# Editing a minibinder against a DUF4258 domain-containing protein

The target was a DUF4258 domain-containing protein from Rubrobacter taiwanensis.

Target sequence: MCYTMGMEIDFTIHAAQRMERRDVSEEVILDTILFPDQVEPHPERGVVHYLKAMRFREGRNIRAGRVLRVVVNEEAAPRRVVSLYPDRRVRV

Starting binder: QTLREELREALAGRPDGFAQLRIRGRILLVAPNPRDERELRRAGRRVARENGLPAVTVLYRDPETGRFERLRVRLPPRQ

The predicted pose of the binder on its target:
Amino acid sequence: MCYTMGMEIDFTIHAAQRMERRDVSEEVILDTILFPDQVEPHPERGVVHYLKAMRFREGRNIRAGRVLRVVVNEEAAPRRVVSLYPDRRVRV
Amino acid sequence: QTLREELREALAGRPDGFAQLRIRGRILLVAPNPRDERELRRAGRRVARENGLPAVTVLYRDPETGRFERLRVRLPPRQ
């Protein structure tokens, strides 16, 4: 029987706690990884940082919010989100 | 290859334009391209049946905001 493989993404307890504290959903994490404004590889640490301005609707307009930084351990199998935080130092 | 690259390849490789993800042991279906609700529910039911689940969450992209939204798709109870 041939399996249809799906992608697997794991989250550390730390990352999950930050998501709850900051009200960041899995949807936002996926959007940031799939459609980032900026990608920062950090090969010395085996991670990649994905950055995206959080966007939201105000009336008819779409506004850019704070930049979210999502840190992924690219050496883990399955890949693992290890941290996330708003990054005030980055302008996109 | 980065996680982004793997995800984008998985999405490009499906003929229906949906990708199946597993996040913390849960199966989710991702629809990055616009679809009407009927298409989302049909795909969700298909994935739920294929995996023996009573329901599956479909993440679909709102084309106006570029953000994913959530739709819970349930199968009818078995007869």

Every structure and binding effect described here was computed, and none was measured.

## Leu7Ile + Arg8Gln

In the binder's first helix, Leu7 lay against target Met7 and Leu34, while Arg8 hydrogen-bonded to the Leu34 backbone. Editing both left predicted affinity about level, so the starting design remained the reference. Ile7 kept the same hydrophobic partners and Gln8 merely grazed Leu34, suggesting that the hydrogen bond was dispensable.

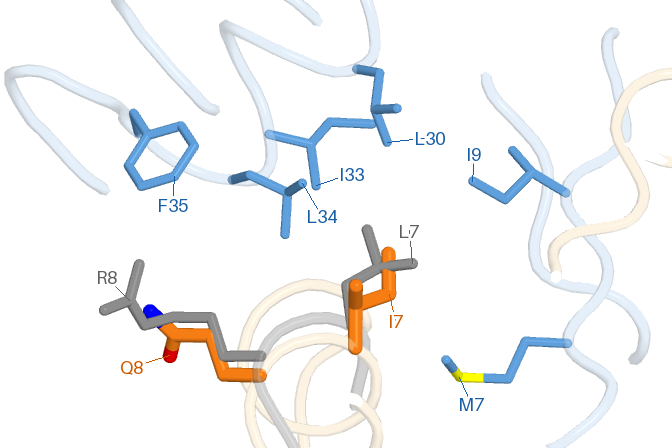
Leu7Ile + Arg8Gln near target Met7 and Leu34, with old side chains gray, new ones orange and target residues blue. Dashes in these pictures mark polar contacts in a single prediction; the discussion ignores those that don't recur across predictions.

## Arg4Val + Arg8Tyr

On the same helix, Arg4 touched target Ile33, Pro36 and Tyr50 and, like Arg8, bonded to the target's Leu34 backbone. Predicted affinity fell for this mutant. Val4 retained only Pro36, and Tyr8 hardly reached Leu34. The hydrophobic replacements apparently offered too little in return, though neither was tested alone.

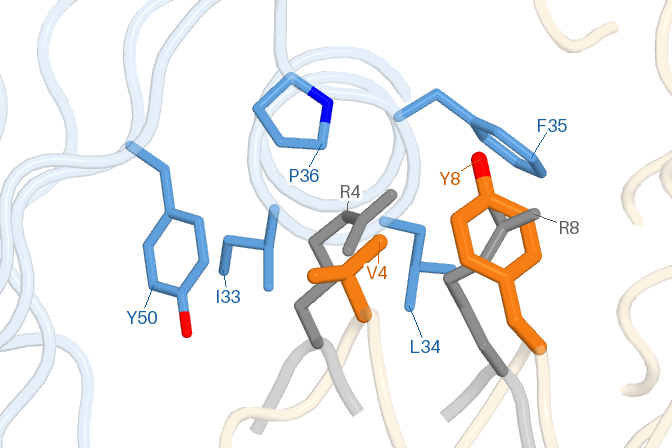
Arg4Val + Arg8Tyr beside target Leu34, Pro36 and Tyr50.

## Arg8Glu

This edit reversed the charge of binder Arg8, a hydrogen-bond donor to the target's Leu34 backbone. Predicted affinity rose, and the mutant became the reference. Glu8 had no lasting target contact, while binder Leu3 traded target Ile9 for Met7 and Leu34. The contacts offer no clear explanation, but an acid may have eased repulsion within this arginine-rich binder.

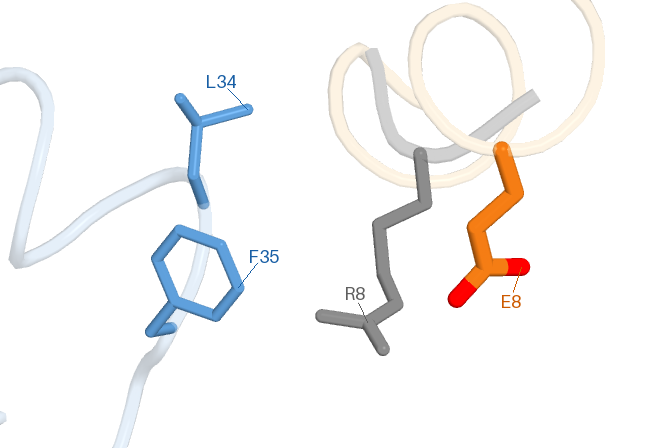
Arg8Glu near target Leu34 and Phe35.

## Arg4Ala

In the new reference, binder Arg4 rested against target Leu34. Trimming it to alanine made no real difference to predicted affinity, and the edit was not kept. Ala4 touched target Pro36 and binder Leu3 picked up target Tyr50, so the long side chain seemed unnecessary here.

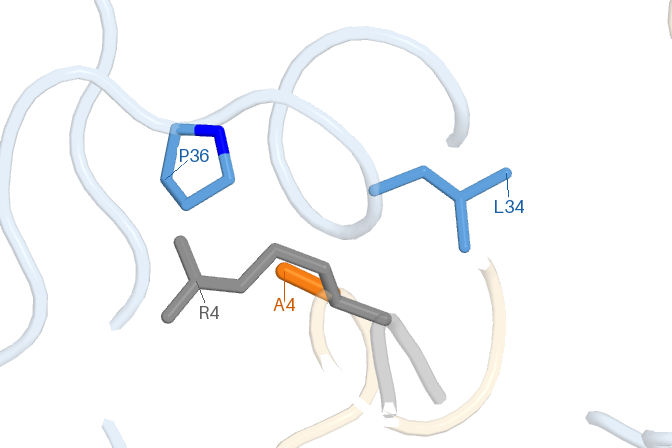
Arg4Ala with target Leu34 and Pro36.

## Thr2Glu + Arg70Leu

Thr2, in the binder's opening loop, only brushed target Arg79, whereas Arg70 on the fourth strand formed a salt bridge with target Glu27. Predicted affinity fell sharply. The binder adopted a different pose, with Leu70 against target Val28 and Asp31 and Glu2 lacking a steady partner. Losing the bridge is a plausible cause, but the two effects cannot be separated.

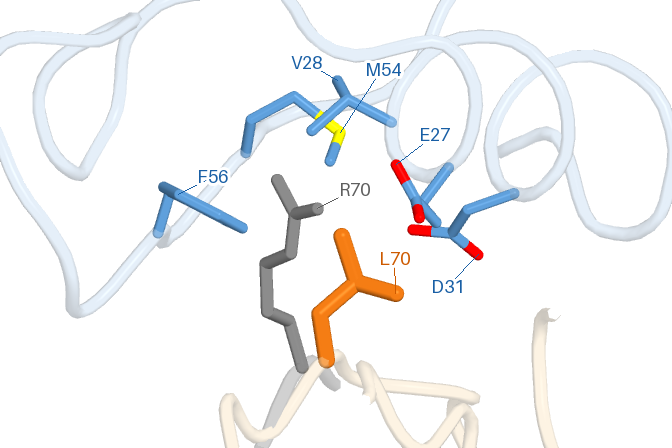
Arg70Leu near target Glu27, Val28 and Asp31, with the old binder laid onto the new pose.

## Arg46Glu

Arg46 sat in the binder's second helix with no persistent target contact. Reversing its charge lowered predicted affinity. Glu46 found no partner either, so the contacts do not explain the result. Evidently, swapping arginine for glutamate was not helpful everywhere.

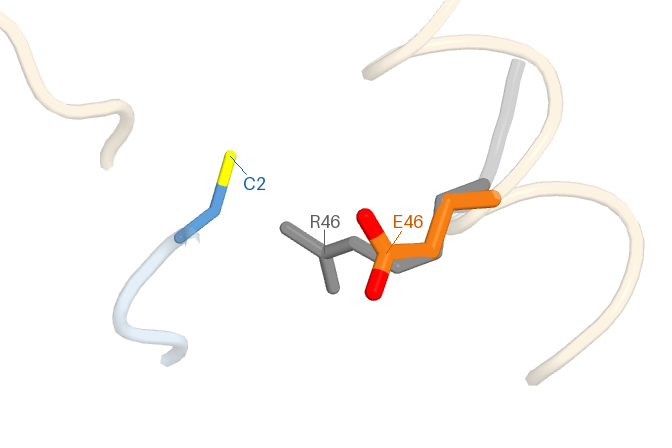
Arg46Glu shown with target Cys2.

## Arg61Phe + Phe68Asn

Arg61, on the binder's third strand, leaned on target Phe35 near the like-charged Lys52. Phe68, on the fourth, covered target Asp31 and Phe35. Replacing both brought a steep fall in predicted affinity. The pose shifted and Phe61 lost hold of the target, although Asn68 still touched Phe35 and hydrogen-bonded to Asp31. A small polar group probably could not replace the broad surfaces that had surrounded Phe35.

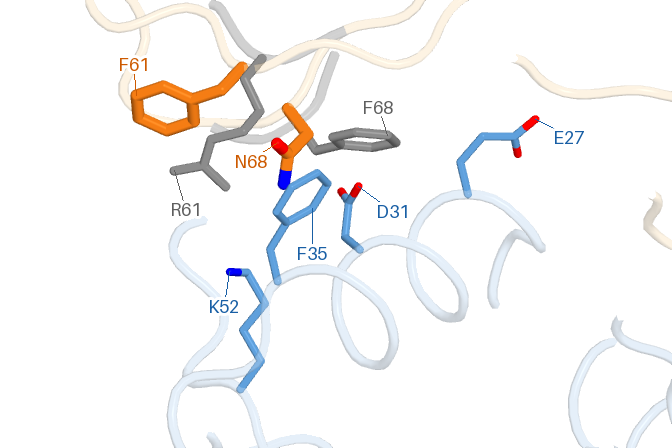
Arg61Phe + Phe68Asn around target Asp31, Phe35 and Lys52.

## Ile23Val + Arg24Ala

Ile23, on the binder's first strand, nestled among target Ile9, Phe11, Glu26 and Leu30. In the following loop, Arg24 touched Phe11, paired with the Ile9 backbone and formed a salt bridge with Glu26. With both shortened, predicted affinity fell. The backbone bond survived, but neither residue reached Glu26, suggesting that this patch rewards longer side chains.

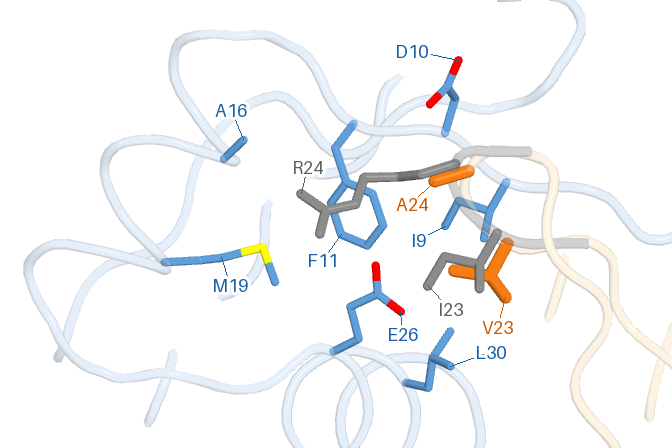
Ile23Val + Arg24Ala among target Ile9, Phe11, Glu26 and Leu30.

## Leu59Trp + Arg67Pro

Binder Leu59, on the third strand, contacted target Glu27, and Arg67, on the fourth, skimmed target Arg55. This mutant's predicted affinity dropped. Trp59 spread over target Glu26, Glu27 and Leu30, and Pro67 met target Val28, but binder Ile23 lost target Phe11 and Glu26. The bulky ring may have crowded that patch, or proline may have distorted its strand.

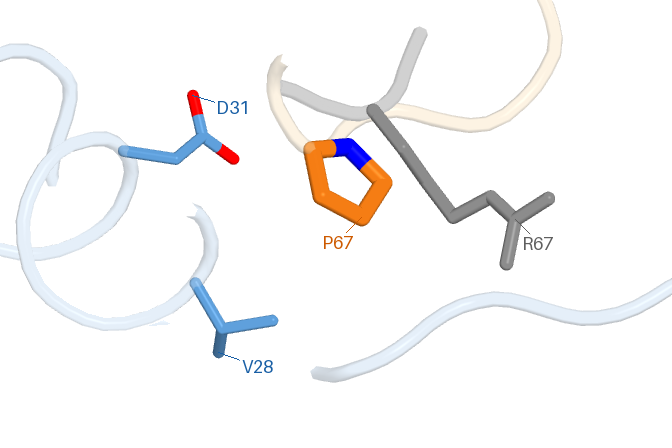
Arg67Pro near target Val28 and Asp31, with the old binder superimposed on the new pose.

## Gln20Arg + Ile23Lys

Both edits lay on the binder's first strand, where Gln20 grazed target Met7 and Ile23 occupied the patch around target Phe11 and Leu30. Predicted affinity held roughly steady, and the reference stayed. In a shifted pose, Arg20 made backbone hydrogen bonds with target Met7 and Ile9, while Lys23 reached target Ala16 and Met19 and paired with Glu26. These gains may have offset lost hydrophobic contacts.

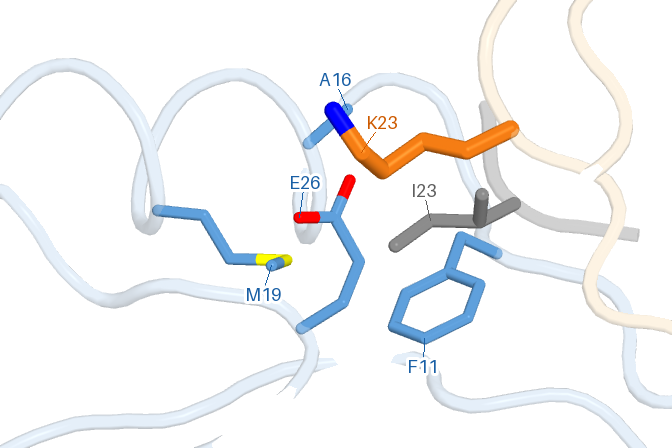
Ile23Lys among target Phe11, Ala16, Met19 and Glu26, with the old binder laid onto the new pose.

## Gln20Arg

Here binder Gln20, with its faint contact to target Met7, was edited alone. Predicted affinity fell. Arg20 also scarcely touched Met7, leaving the drop unexplained by contacts. Its backbone bonds in the previous mutant apparently depended on Lys23 and the shifted pose.

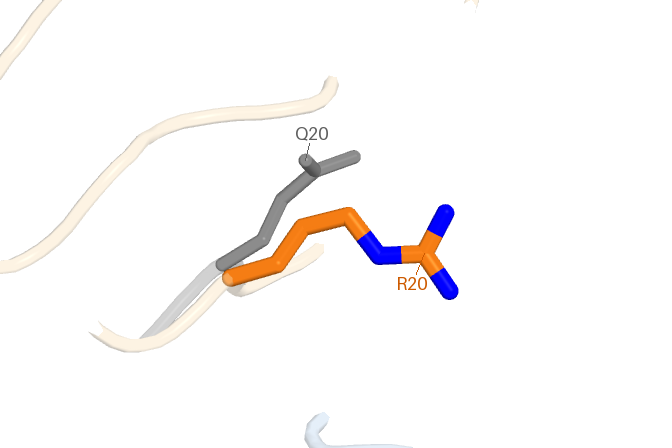
Gln20Arg, with no target residue close enough to be drawn.

## Arg61Gln

Binder Arg61 lay against target Phe35 and close to the positive charge of target Lys52. A neutral glutamine sent predicted affinity far lower. Gln61 made no stable target contact. Arginine's long, flat-tipped side chain suits aromatic rings, and that contact probably outweighed any repulsion from Lys52.

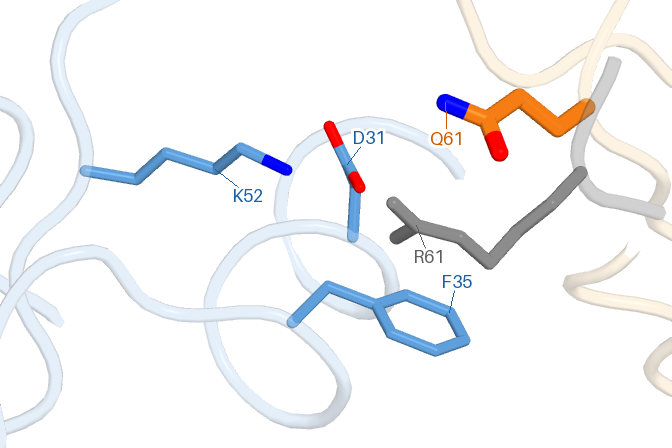
Arg61Gln beside target Asp31, Phe35 and Lys52.

## Ile23Leu + Leu59Ile

These edits moved the branch points of two hydrophobic strand residues: binder Ile23, against target Ile9, Phe11, Glu26 and Leu30, and binder Leu59, against target Glu27. Predicted affinity rose, and both joined Arg8Glu in the reference.

Each residue kept its partners. Elsewhere, binder Arg61 gained a salt bridge with target Asp31, binder Leu3 met target Tyr50, and binder Thr65 met target Ile62, though some other contacts lapsed. The altered shapes may have seated the binder better, but neither edit can be credited alone.

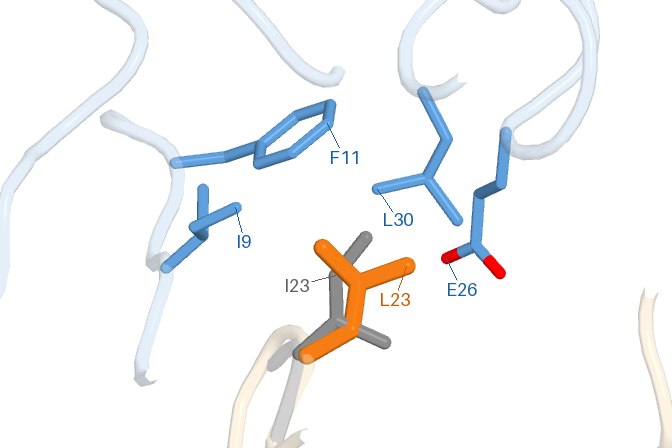
Ile23Leu among target Ile9, Phe11, Glu26 and Leu30.

## Pro32Leu

Pro32 sat in a binder loop against target Phe35. With leucine there, predicted affinity fell steeply. Leu32 still touched Phe35, but binder Leu7 lost that ring and binder Leu23 lost target Leu30. Compact, rigid proline may have held the loop in a shape that let neighboring parts fit.

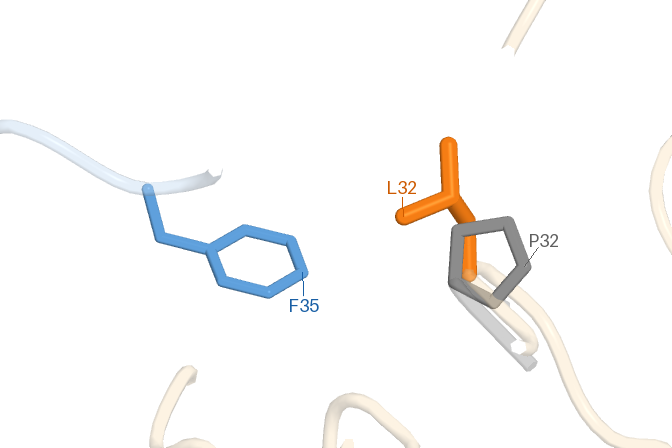
Pro32Leu beside target Phe35, with the old binder superimposed on the new pose.

## Gln20Arg + Ile27Ala

Binder Gln20 lightly brushed target Gly6 and Met7, while Ile27, on the second strand, had no regular target partner. The result was a large fall in predicted affinity. Arg20 touched target Thr4, Ala27 stayed off the interface, and binder Arg61 lost its bridge to target Asp31. Gln20Arg had already hurt in an earlier reference, and shrinking Ile27 may also have loosened the binder's own fold.

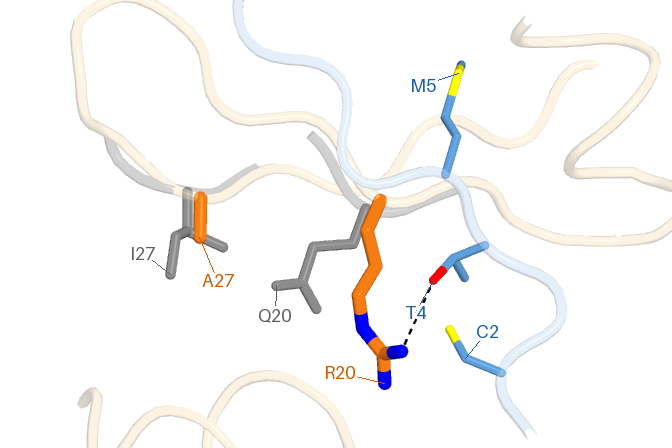
Gln20Arg + Ile27Ala with target Cys2, Thr4 and Met5.

## Arg22Lys + Arg26Leu

On the binder's first strand, Arg22 lay against target Glu8 and made backbone hydrogen bonds with Met7 and Ile9. Arg26, on the second, formed a salt bridge with target Glu26. Predicted affinity dropped sharply.

The pose shifted, Lys22 kept only the Met7 bond, and binder Arg24 also lost its backbone link to Ile9. Leu26 faced target Glu26 and Glu27 without balancing their charge. Frayed strand pairing and the missing bridge could both have contributed.

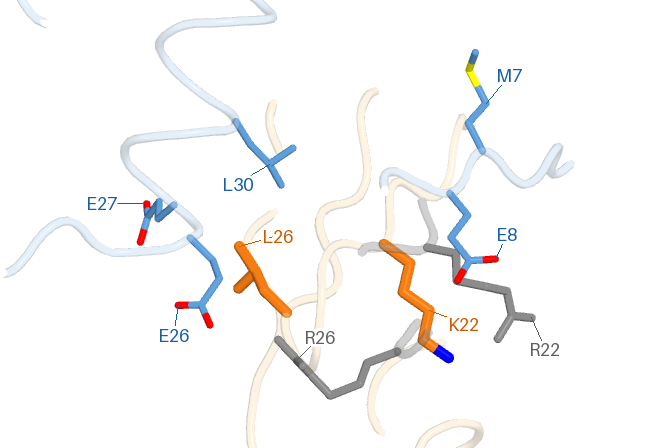
Arg22Lys + Arg26Leu near target Met7, Glu8, Glu26 and Glu27.

## Ala10Arg

Ala10, in the binder's first helix, had no sustained contact with the target. Lengthening it to arginine reduced predicted affinity. Arg10 reached target Gly6 and Met7, but binder Leu3 and Arg4 lost target Tyr50 and Phe35, respectively. The added charge found no salt bridge, and its bulk may have nudged the helix.

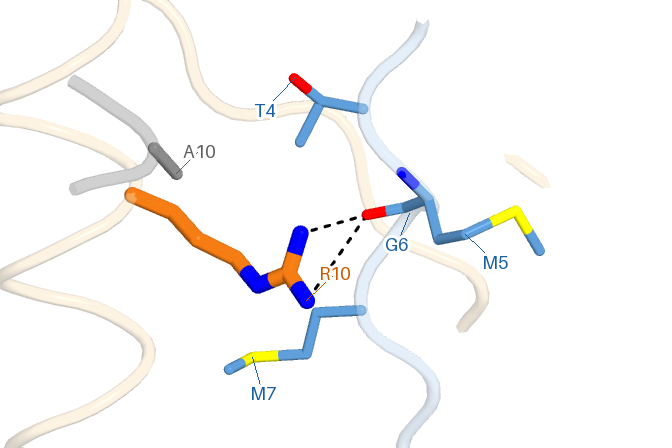
Ala10Arg beside target Gly6 and Met7.

## Arg22Glu + Arg24Asp

Binder Arg22 lay alongside target Glu8, and binder Arg24 formed a salt bridge with target Glu26. When both became acidic, predicted affinity fell. Their backbone hydrogen bonds persisted, but Glu22 now sat near the like-charged Glu8, and Asp24 lacked the bridge. Charge matching therefore seemed to matter even with the strand pairing intact.

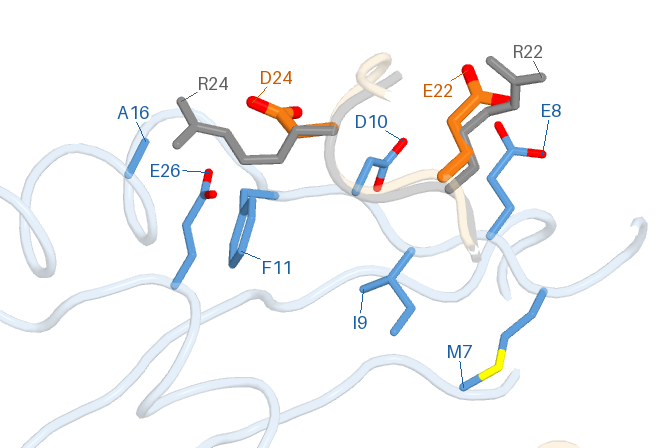
Arg22Glu + Arg24Asp near target Glu8, Ile9, Phe11 and Glu26.

## Phe68Tyr

Binder Phe68 fitted among target Glu27, Leu30, Asp31 and Phe35, and this edit added a hydroxyl to its ring. Predicted affinity fell a long way. The pose shifted, Tyr68 retained only Asp31, and binder Arg61 lost its bridge to that residue. The site probably had little room for a polar tip.

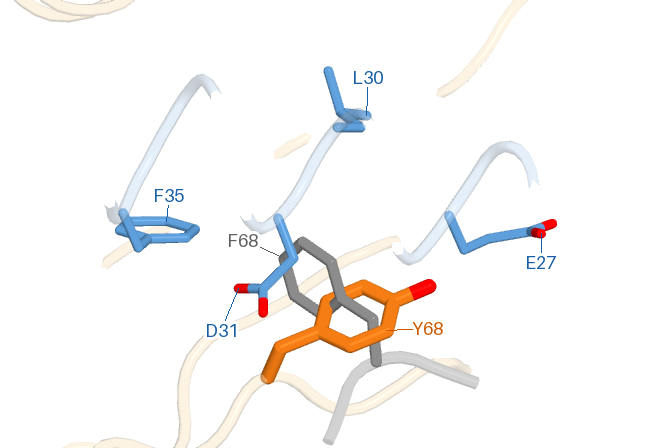
Phe68Tyr among target Glu27, Leu30, Asp31 and Phe35.

## The final design

The best design overall carried Arg8Glu + Ile23Leu + Leu59Ile. Its predicted affinity was far above that of the start, and its interface was modelled with confidence.

Final binder: QTLREELEEALAGRPDGFAQLRLRGRILLVAPNPRDERELRRAGRRVARENGLPAVTVIYRDPETGRFERLRVRLPPRQ

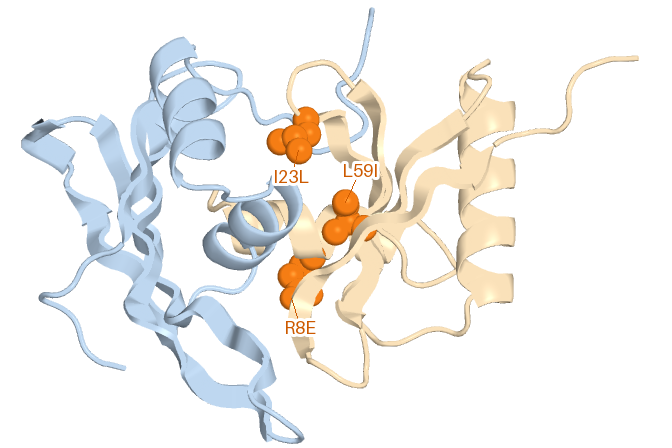
The whole final complex, with the target pale blue, the binder pale orange and side chains that differ from the start as orange spheres.

## What this target wants from a binder

The predictions favor a binder whose backbone at positions 22 and 24 pairs with target Met7 and Ile9. They also favor medium-sized hydrophobic side chains at binder positions 23 and 59, best as Leu23 with Ile59. Around target Phe35, they prefer the binder's compact Pro32, long, positive Arg61 and nonpolar aromatic Phe68; a single edit at each caused a large predicted loss.

Positive side chains appear to suit the target's acids, with binder Arg22 by Glu8, Arg24 and Arg26 by Glu26, Arg70 by Glu27 and Arg61 by Asp31, though most of that evidence came from paired edits. In the first helix, binder Leu3 and Leu7 supplied hydrophobic contacts, position 4 tolerated alanine, and position 8 did best as glutamate.

The predictions argue against acids at binder positions 22 and 24 together, a polar group at 68, and arginine introduced alone at 10 or 20. They also favor caution away from the interface, as at position 46, and subtle changes of shape over added bulk.